# Mutations in a Minibinder Against a Bacterial Short Chain Dehydrogenase

The surface the binder covers on this bacterial short chain dehydrogenase comprises an exposed strand edge, the loop that follows it and the largely nonpolar face of an adjacent helix. The binder has 94 residues.

Target sequence: MVGLTKSAALEYARKGIRVNAVCPGVIRTAMTERAVAQRPEREAFINNLHPMGRIGEPDEIAATALWLCSPAASFITGQALAVDGGMLAR

Starting binder: GVYPNVDLLFEGADAEERARAVEARLRRRLGPKARFRIERHPGDEGAVNMLVRLEPVAEVAAIRERFRERRRAHGRPAAEADAEDRRAFERLRQ

Computed backbone of the complex, before any changes:
Amino acid sequence: MVGLTKSAALEYARKGIRVNAVCPGVIRTAMTERAVAQRPEREAFINNLHPMGRIGEPDEIAATALWLCSPAASFITGQALAVDGGMLAR
Amino acid sequence: GVYPNVDLLFEGADAEERARAVEARLRRRLGPKARFRIERHPGDEGAVNMLVRLEPVAEVAAIRERFRERRRAHGRPAAEADAEDRRAFERLRQ
């Protein structure tokens, strides 16, 4: 998929279409909440997978995606952005 | 048209649930009047690719129109426009 992002971005660049990817880490869902409620020690484990010490919220992913769609990002295309609290940087 | 495309790449356990949670937040931020298309495609190993293609939503359209006005009208207050440009450039720095 990341390679497809680069290829599509290059193919459509002169047509004014930007193509980027967002790669989320662990985010809070009903399933994550249930798993933590059943085994509280799991919360610390999941949080510590992230250098920032916490999981992400779905809104943090959504906000980033919409910012990439906005004119503020008008010179950004062909990029894959990890939004993962530092997980992949480790 | 010039509509940005963003792929959201969900991999690993619970990829579908994570994609659904993020889609709900995208729809909340875009509001009921926004014109957009969200396509979800299964990937390899249970992955989910969620392609977001936006018609100009009110928020995005307002930002785009502000950039157009600044370029047309050259006499607009430059400090606010420069601050927006500076913030955009700061996000690009390594």

At the outset, the binder's first strand pairs with target R18 to V22 through backbone hydrogen bonds. Its first helix runs from target I27, T29 and M31 across the helix spanning target P58 to C69, where binder R29 forms a salt bridge with target D59.

All structures and effects on binding described here are computational predictions rather than measurements. Each trial mutates the working design, the best binder so far, and is compared with it. Mutations always refer to the binder.

Trial 1. I would call A21->G a predicted loss for binding. Binder A21, in the first helix, rests against target P58, and with glycine no reliable complex emerges. Removing the methyl group probably costs both a close nonpolar fit and some helix stability. Alanine stays.

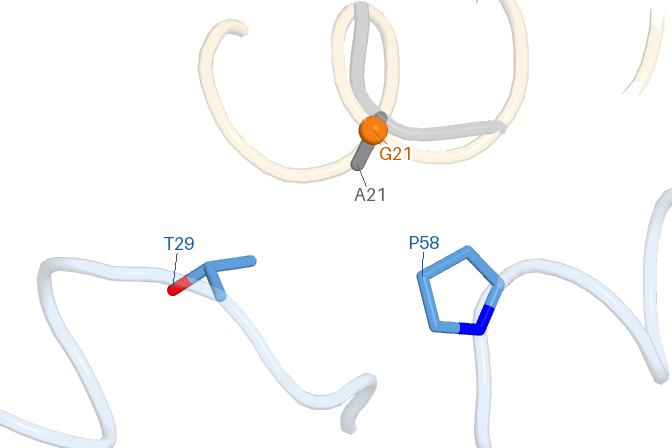
A21->G beside target T29 and P58, with the old side chain in gray, the new one in orange and target residues in blue. Here and below, any dashes link polar atoms that lie close in one sampled model; some don't hold up in repeat predictions, and the text doesn't count them.

Trial 2. A88->G likely leaves the binder on par with the working design. Neither residue at this third-helix position makes a lasting contact with the target. The binder shifts, and its I63 and F67 leave target P71, which suggests that those contacts contribute little. The mutation is not kept.

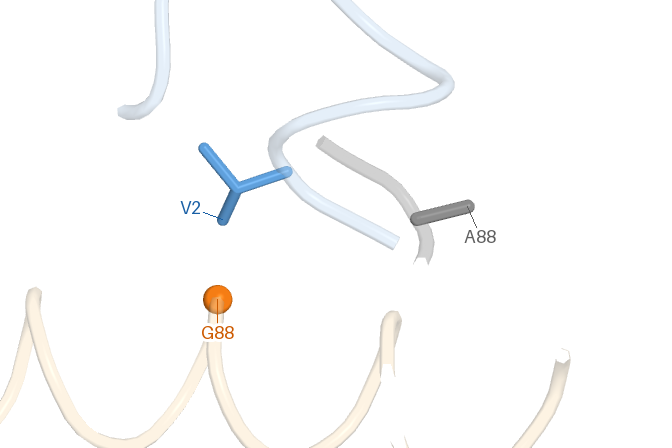
A88->G near target V2, with the old binder laid onto the new pose.

Trial 3. According to the prediction, F10->G makes the binder far worse at holding the target. Binder F10 lies against target P24 at the end of the paired strand, and without it no convincing binding mode remains. Aromatic rings stack well on proline, whereas glycine offers no such surface and may also loosen the strand. F10 is retained.

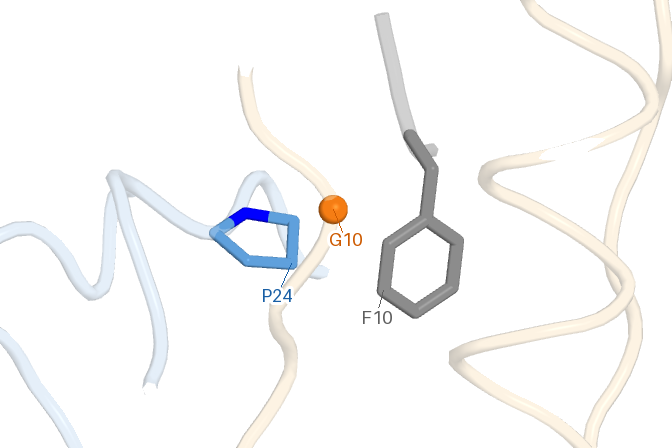
F10->G at target P24, with the variant laid onto the earlier design's pose.

Trial 4. P32->G counts as a predicted gain for binding. This loop position has no stable target contact before or after, but the binder settles differently. Its F36 reaches target C69, its V60 meets target I17, and its N5 adds a hydrogen bond to the backbone of target R18. Meanwhile binder L9, L54 and I63 lose target C23, C69 and P71, respectively. A more flexible loop may permit this reseating. The variant becomes the working design.

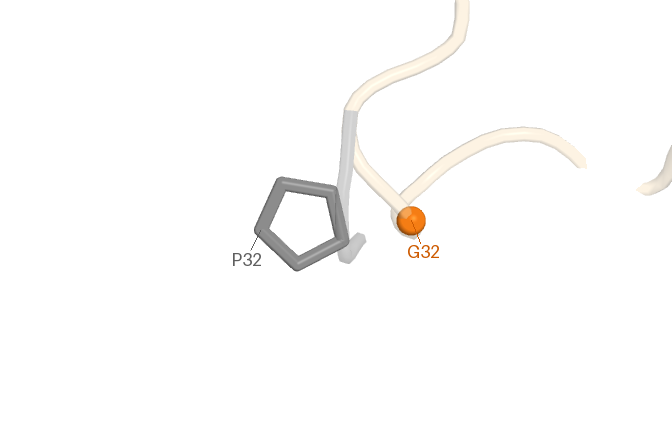
P32->G, with no target residue close enough to be drawn.

Trial 5. V2->P likely gives a far poorer binder. In the working design, binder V2 forms a backbone hydrogen bond with target G16, just ahead of the paired strand. Proline, which lacks an amide hydrogen and restricts the backbone, makes no lasting contact. The pose also moves, separating binder L8 from target A65 and binder F36 from target C69, so the damage may extend beyond one bond. Valine stays.

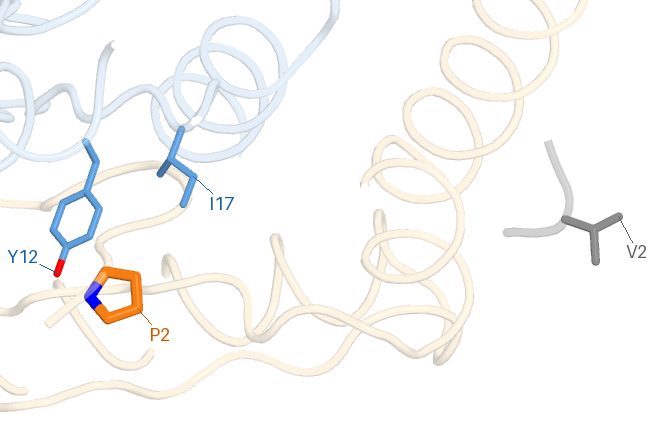
V2->P near target Y12 and I17, with the old binder laid onto the new pose.

Trial 6. Together, G1->M, N5->R and V6->M are predicted to make the binder much worse at holding the target. Binder G1 had bonded to the backbone of target S74, binder N5 had paired with target R18 and N20, and binder V6 had sat among target A65, L68 and C69. No dependable complex is found. Larger side chains could crowd the strand, but no single mutation can be blamed, and all are discarded.

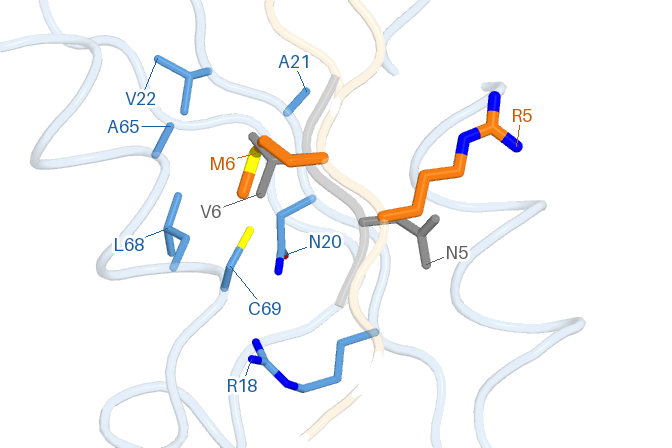
V6->M and N5->R among target R18, N20, A65, L68 and C69.

Trial 7. I would call P4->Y, L9->V and E17->L a heavy predicted loss. Beforehand, binder P4 touches target C69, binder L9 pairs with the backbone of target V22, and binder E17 lies against target T29 and M31. Afterward the binder has no reliable placement. Both ends of the strand and the first helix change at once, so the cause is unresolved. None is kept.

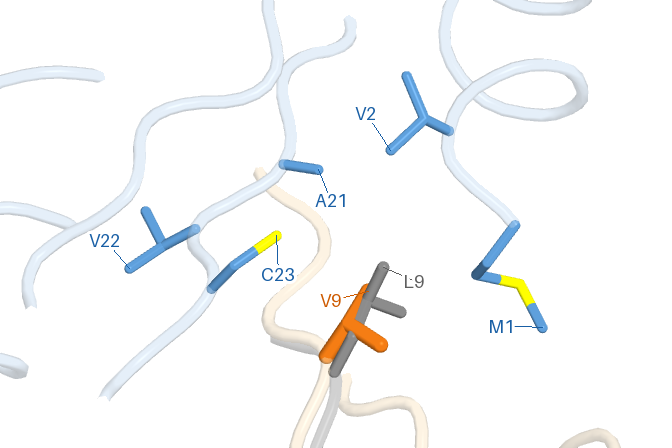
L9->V beside target M1, A21, V22 and C23.

Trial 8. L9->P likely binds about as well as the working design. Proline gives up the backbone hydrogen bond to target V22 and instead touches target M1, while binder V60 loses target I17. This end of the strand apparently tolerates a missing bond, perhaps because nonpolar contact compensates. With no advantage gained, leucine stays.

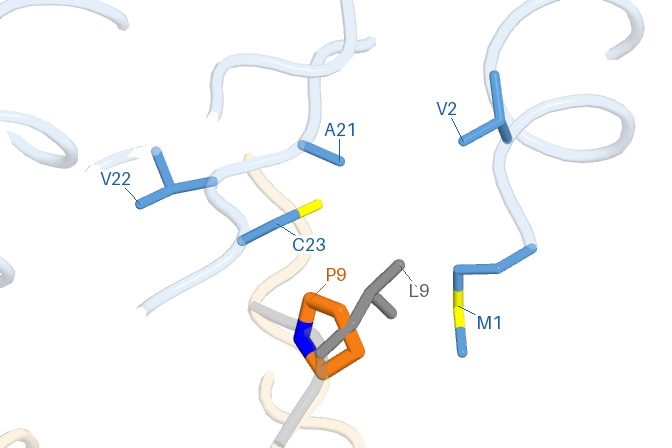
L9->P beside target M1, A21, V22 and C23.

Trial 9. By the prediction, N5->E greatly weakens the binder's hold. Binder N5 sits mid-strand, bonding to the backbone of target R18 and N20 and lying against target V19. Glutamate only grazes these residues. Although target R18 is positively charged, no salt bridge appears, and the likely cost is disruption of the central strand pairing. Asparagine is retained.

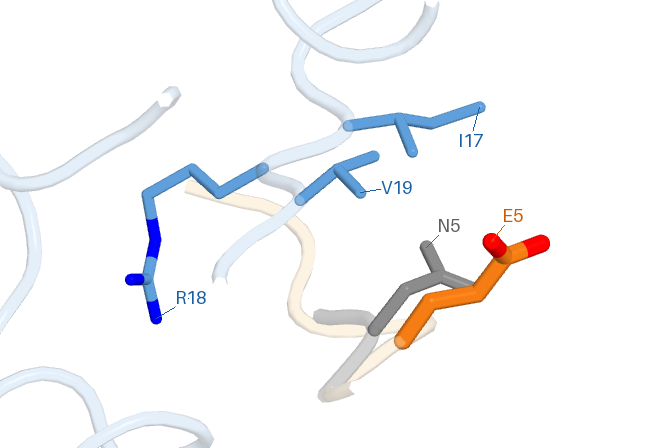
N5->E opposite target I17, R18 and V19.

Trial 10. P4->L, L8->I and L9->I amount to a large predicted loss. Locally the fit looks sound: binder L4 still touches target C69, binder I8 adds target P24 and I61 to V22 and A65, and binder I9 keeps its backbone bond. However, binder V2 and Y3 lose their backbone bonds to target G16, and Y3 leaves target I17. Release of the strand's beginning may outweigh the added packing, though the responsible mutation is unknown. The set is dropped.

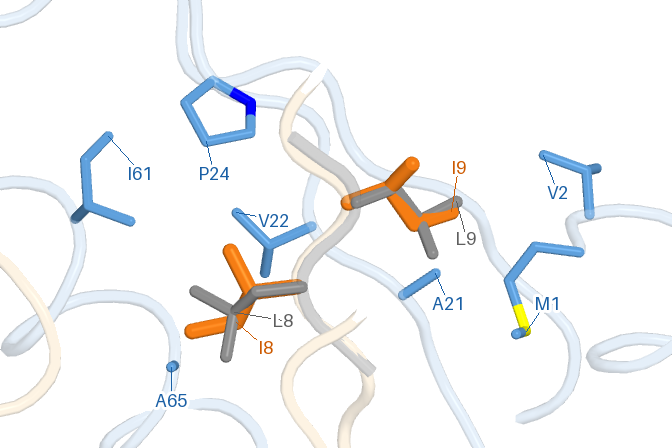
L8->I and L9->I among target M1, V22, P24, I61 and A65.

Trial 11. V60->W is likely to bind far more poorly. The valine, in a binder loop, touches target I17; tryptophan finds no stable contact, and binder F36 loses target C69. Since the I17 contact also disappears without penalty in trial 8, the more plausible cause is that the bulky ring disturbs neighboring packing. The working design is unchanged.

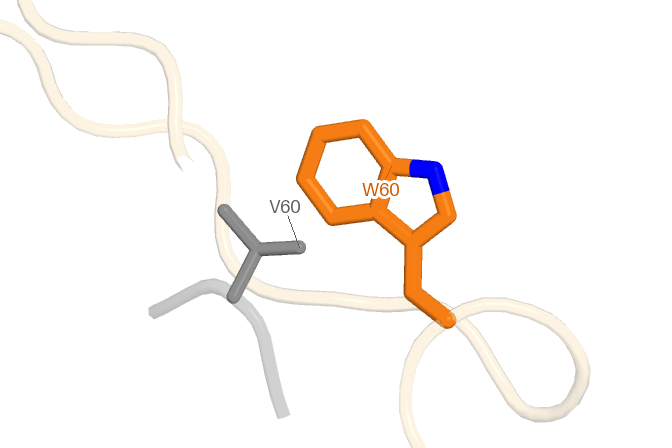
V60->W, with the old binder laid onto the new pose and no target residue close enough to be drawn.

Trial 12. The prediction has P4->N, V22->T and R93->T making the binder far worse at holding the target. Binder P4 had touched target C69, and binder V22 had nestled among target P58, I61 and A62, while binder R93 had no consistent partner. No credible complex results. Placing polar groups on two nonpolar patches is a reasonable explanation, but the effects cannot be separated. None is carried forward.

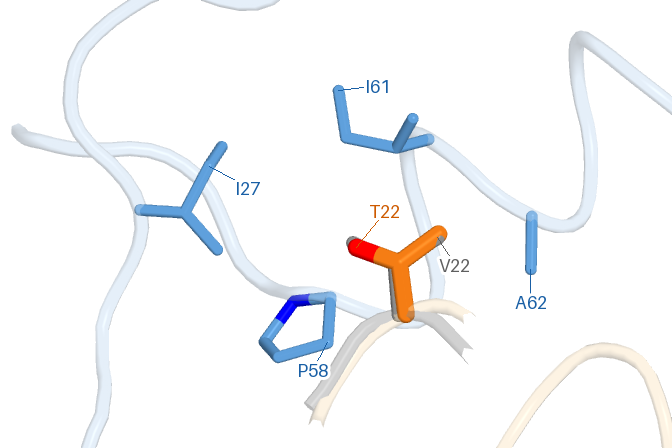
V22->T among target I27, P58, I61 and A62.

Trial 13. I would call F36->W a predicted win for binding. This residue, on the binder's second strand, lies against target C69 both before and after. The broader indole ring may cover the cysteine more fully, although no new partner appears to confirm that explanation. W36 joins G32 in the working design.

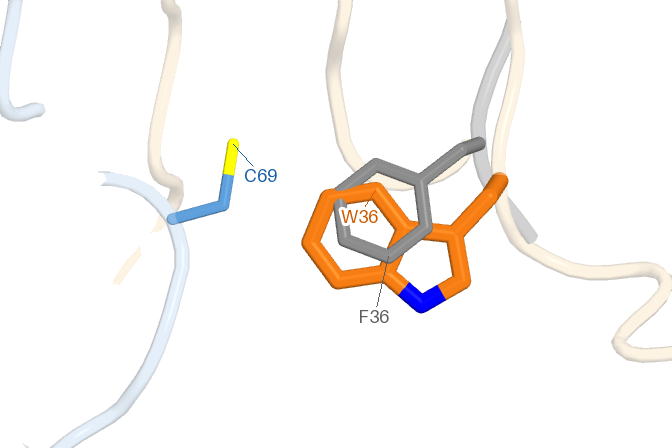
F36->W against target C69.

Trial 14. L8->E likely yields a much poorer binder. Binder L8 points from the paired strand toward target V22 and A65, and with glutamate the binder has no dependable pose. These nonpolar residues cannot compensate a carboxylate for losing its surrounding water, which probably explains the result. Leucine stays.

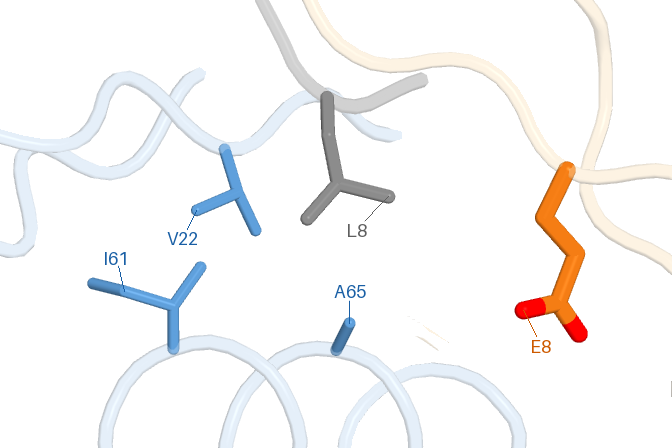
L8->E near target V22, I61 and A65, with the variant laid onto the earlier design's pose.

Trial 15. According to the prediction, F89->L makes the binder neither better nor worse at holding the target. Binder F89, in the third helix, touches target A80, and the smaller leucine does not maintain that contact. This peripheral packing appears dispensable. The mutation is not adopted.

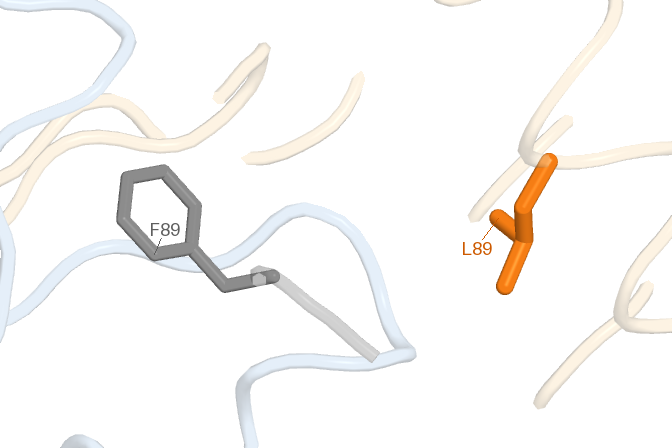
F89->L, with the old binder laid onto the new pose and no target residue close enough to be drawn.

Trial 16. V6->A is a predicted loss for binding. Binder V6 spans target A65, L68 and C69, whereas alanine reaches only A65, and binder L8 also loses target V22. New contacts from binder I63 and F67 to target Y12 do not make up the difference. The smaller side chain probably underfills this hydrophobic pocket, so valine is retained.

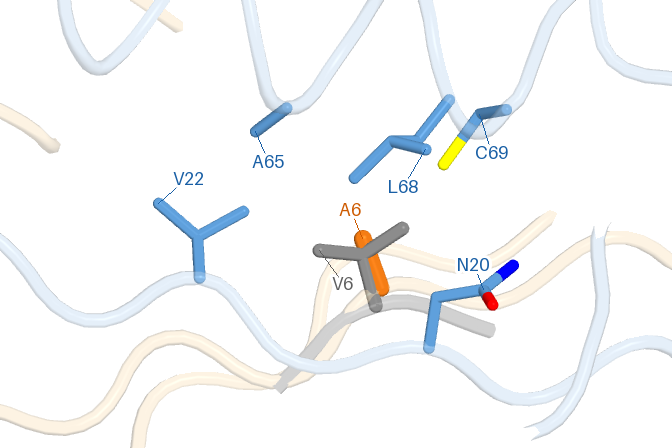
V6->A among target V22, A65, L68 and C69.

Trial 17. Combining R18->E, V60->D and F67->L likely gives a better binder. In the first helix, binder residue 18 moves its hydrogen bond from the backbone of target G25 to that of I27, keeps its packing on I27 and adds target T29. Binder D60 gives up target I17, binder residue 67 moves from target L4 to Y12, and binder E17 loses a bond to the backbone of target A30. A closer fit to the target loop may help, but no mutation is tested alone. All three enter the working design.

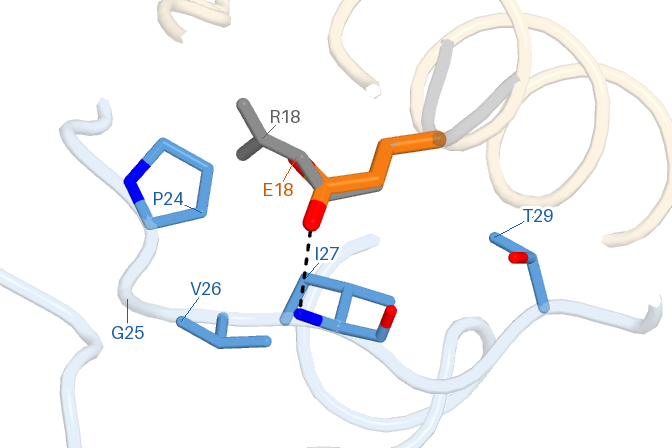
R18->E beside target G25, V26, I27 and T29.

Trial 18. V2->D, N5->R and W36->Y together are predicted to leave the binder's hold about the same. Binder D2 trades the backbone bond to target G16 for a salt bridge with target R18. Binder R5 preserves the pairing with target R18 and N20 and packs against I17 in place of V19, while binder Y36 only brushes target C69. Gains and losses may cancel. Arginine can evidently fit position 5 in this setting, so it need not have caused the result of trial 6. The set is not kept.

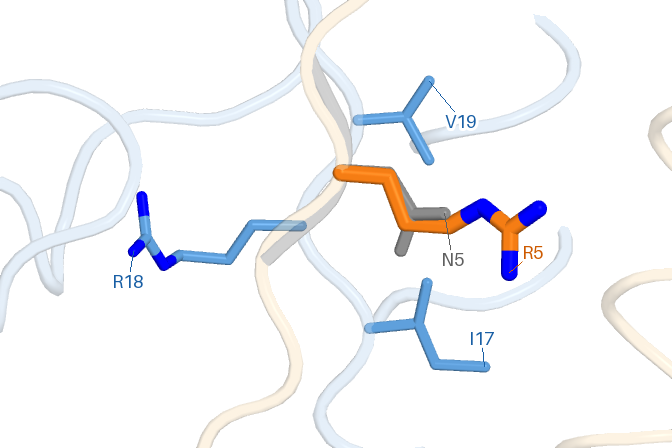
N5->R opposite target I17, R18 and V19.

The best design overall is that of trial 17, which carries R18->E, P32->G, F36->W, V60->D and F67->L. Its modelled interface is confident, and it is predicted to bind far better than the starting binder.

Final binder: GVYPNVDLLFEGADAEEEARAVEARLRRRLGGKARWRIERHPGDEGAVNMLVRLEPVAEDAAIRERLRERRRAHGRPAAEADAEDRRAFERLRQ

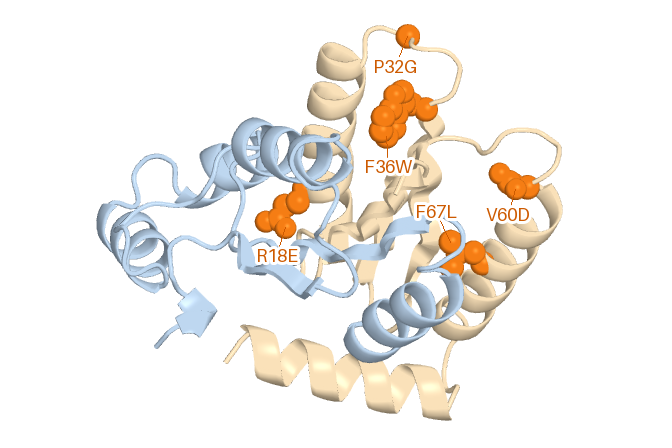
The whole final complex, with the target in pale blue, the binder in pale orange and side chains that differ from the start as orange spheres.

The predictions favor a binder whose first strand pairs with the target from G16 to V22, with the central bonds around binder position 5 intact. Asparagine suits that position, and arginine is tolerated in one combination. The strand should offer nonpolar side chains: valine at 6 for target A65, L68 and C69, leucine at 8 for target A65, and an aromatic ring at 10 for target P24. Position 9 is more forgiving.

Along the target helix, the favored design places binder A21 on target P58, hydrophobic binder V22, L26 and L30 across target I61, A62 and L66, and binder R29 opposite target D59, although only A21 among these is tested alone. Tryptophan is preferred at binder 36, over target C69, and glycine in the loop at 32. Binder E18, D60 and L67 are supported only as a group.

The predictions argue against glycine at binder 10 or 21, a smaller side chain at 6, glutamate at 5 or 8, proline at 2 and tryptophan at 60. Extra contacts appear to be of little use when the strand pairing or its hydrophobic packing is weakened in exchange.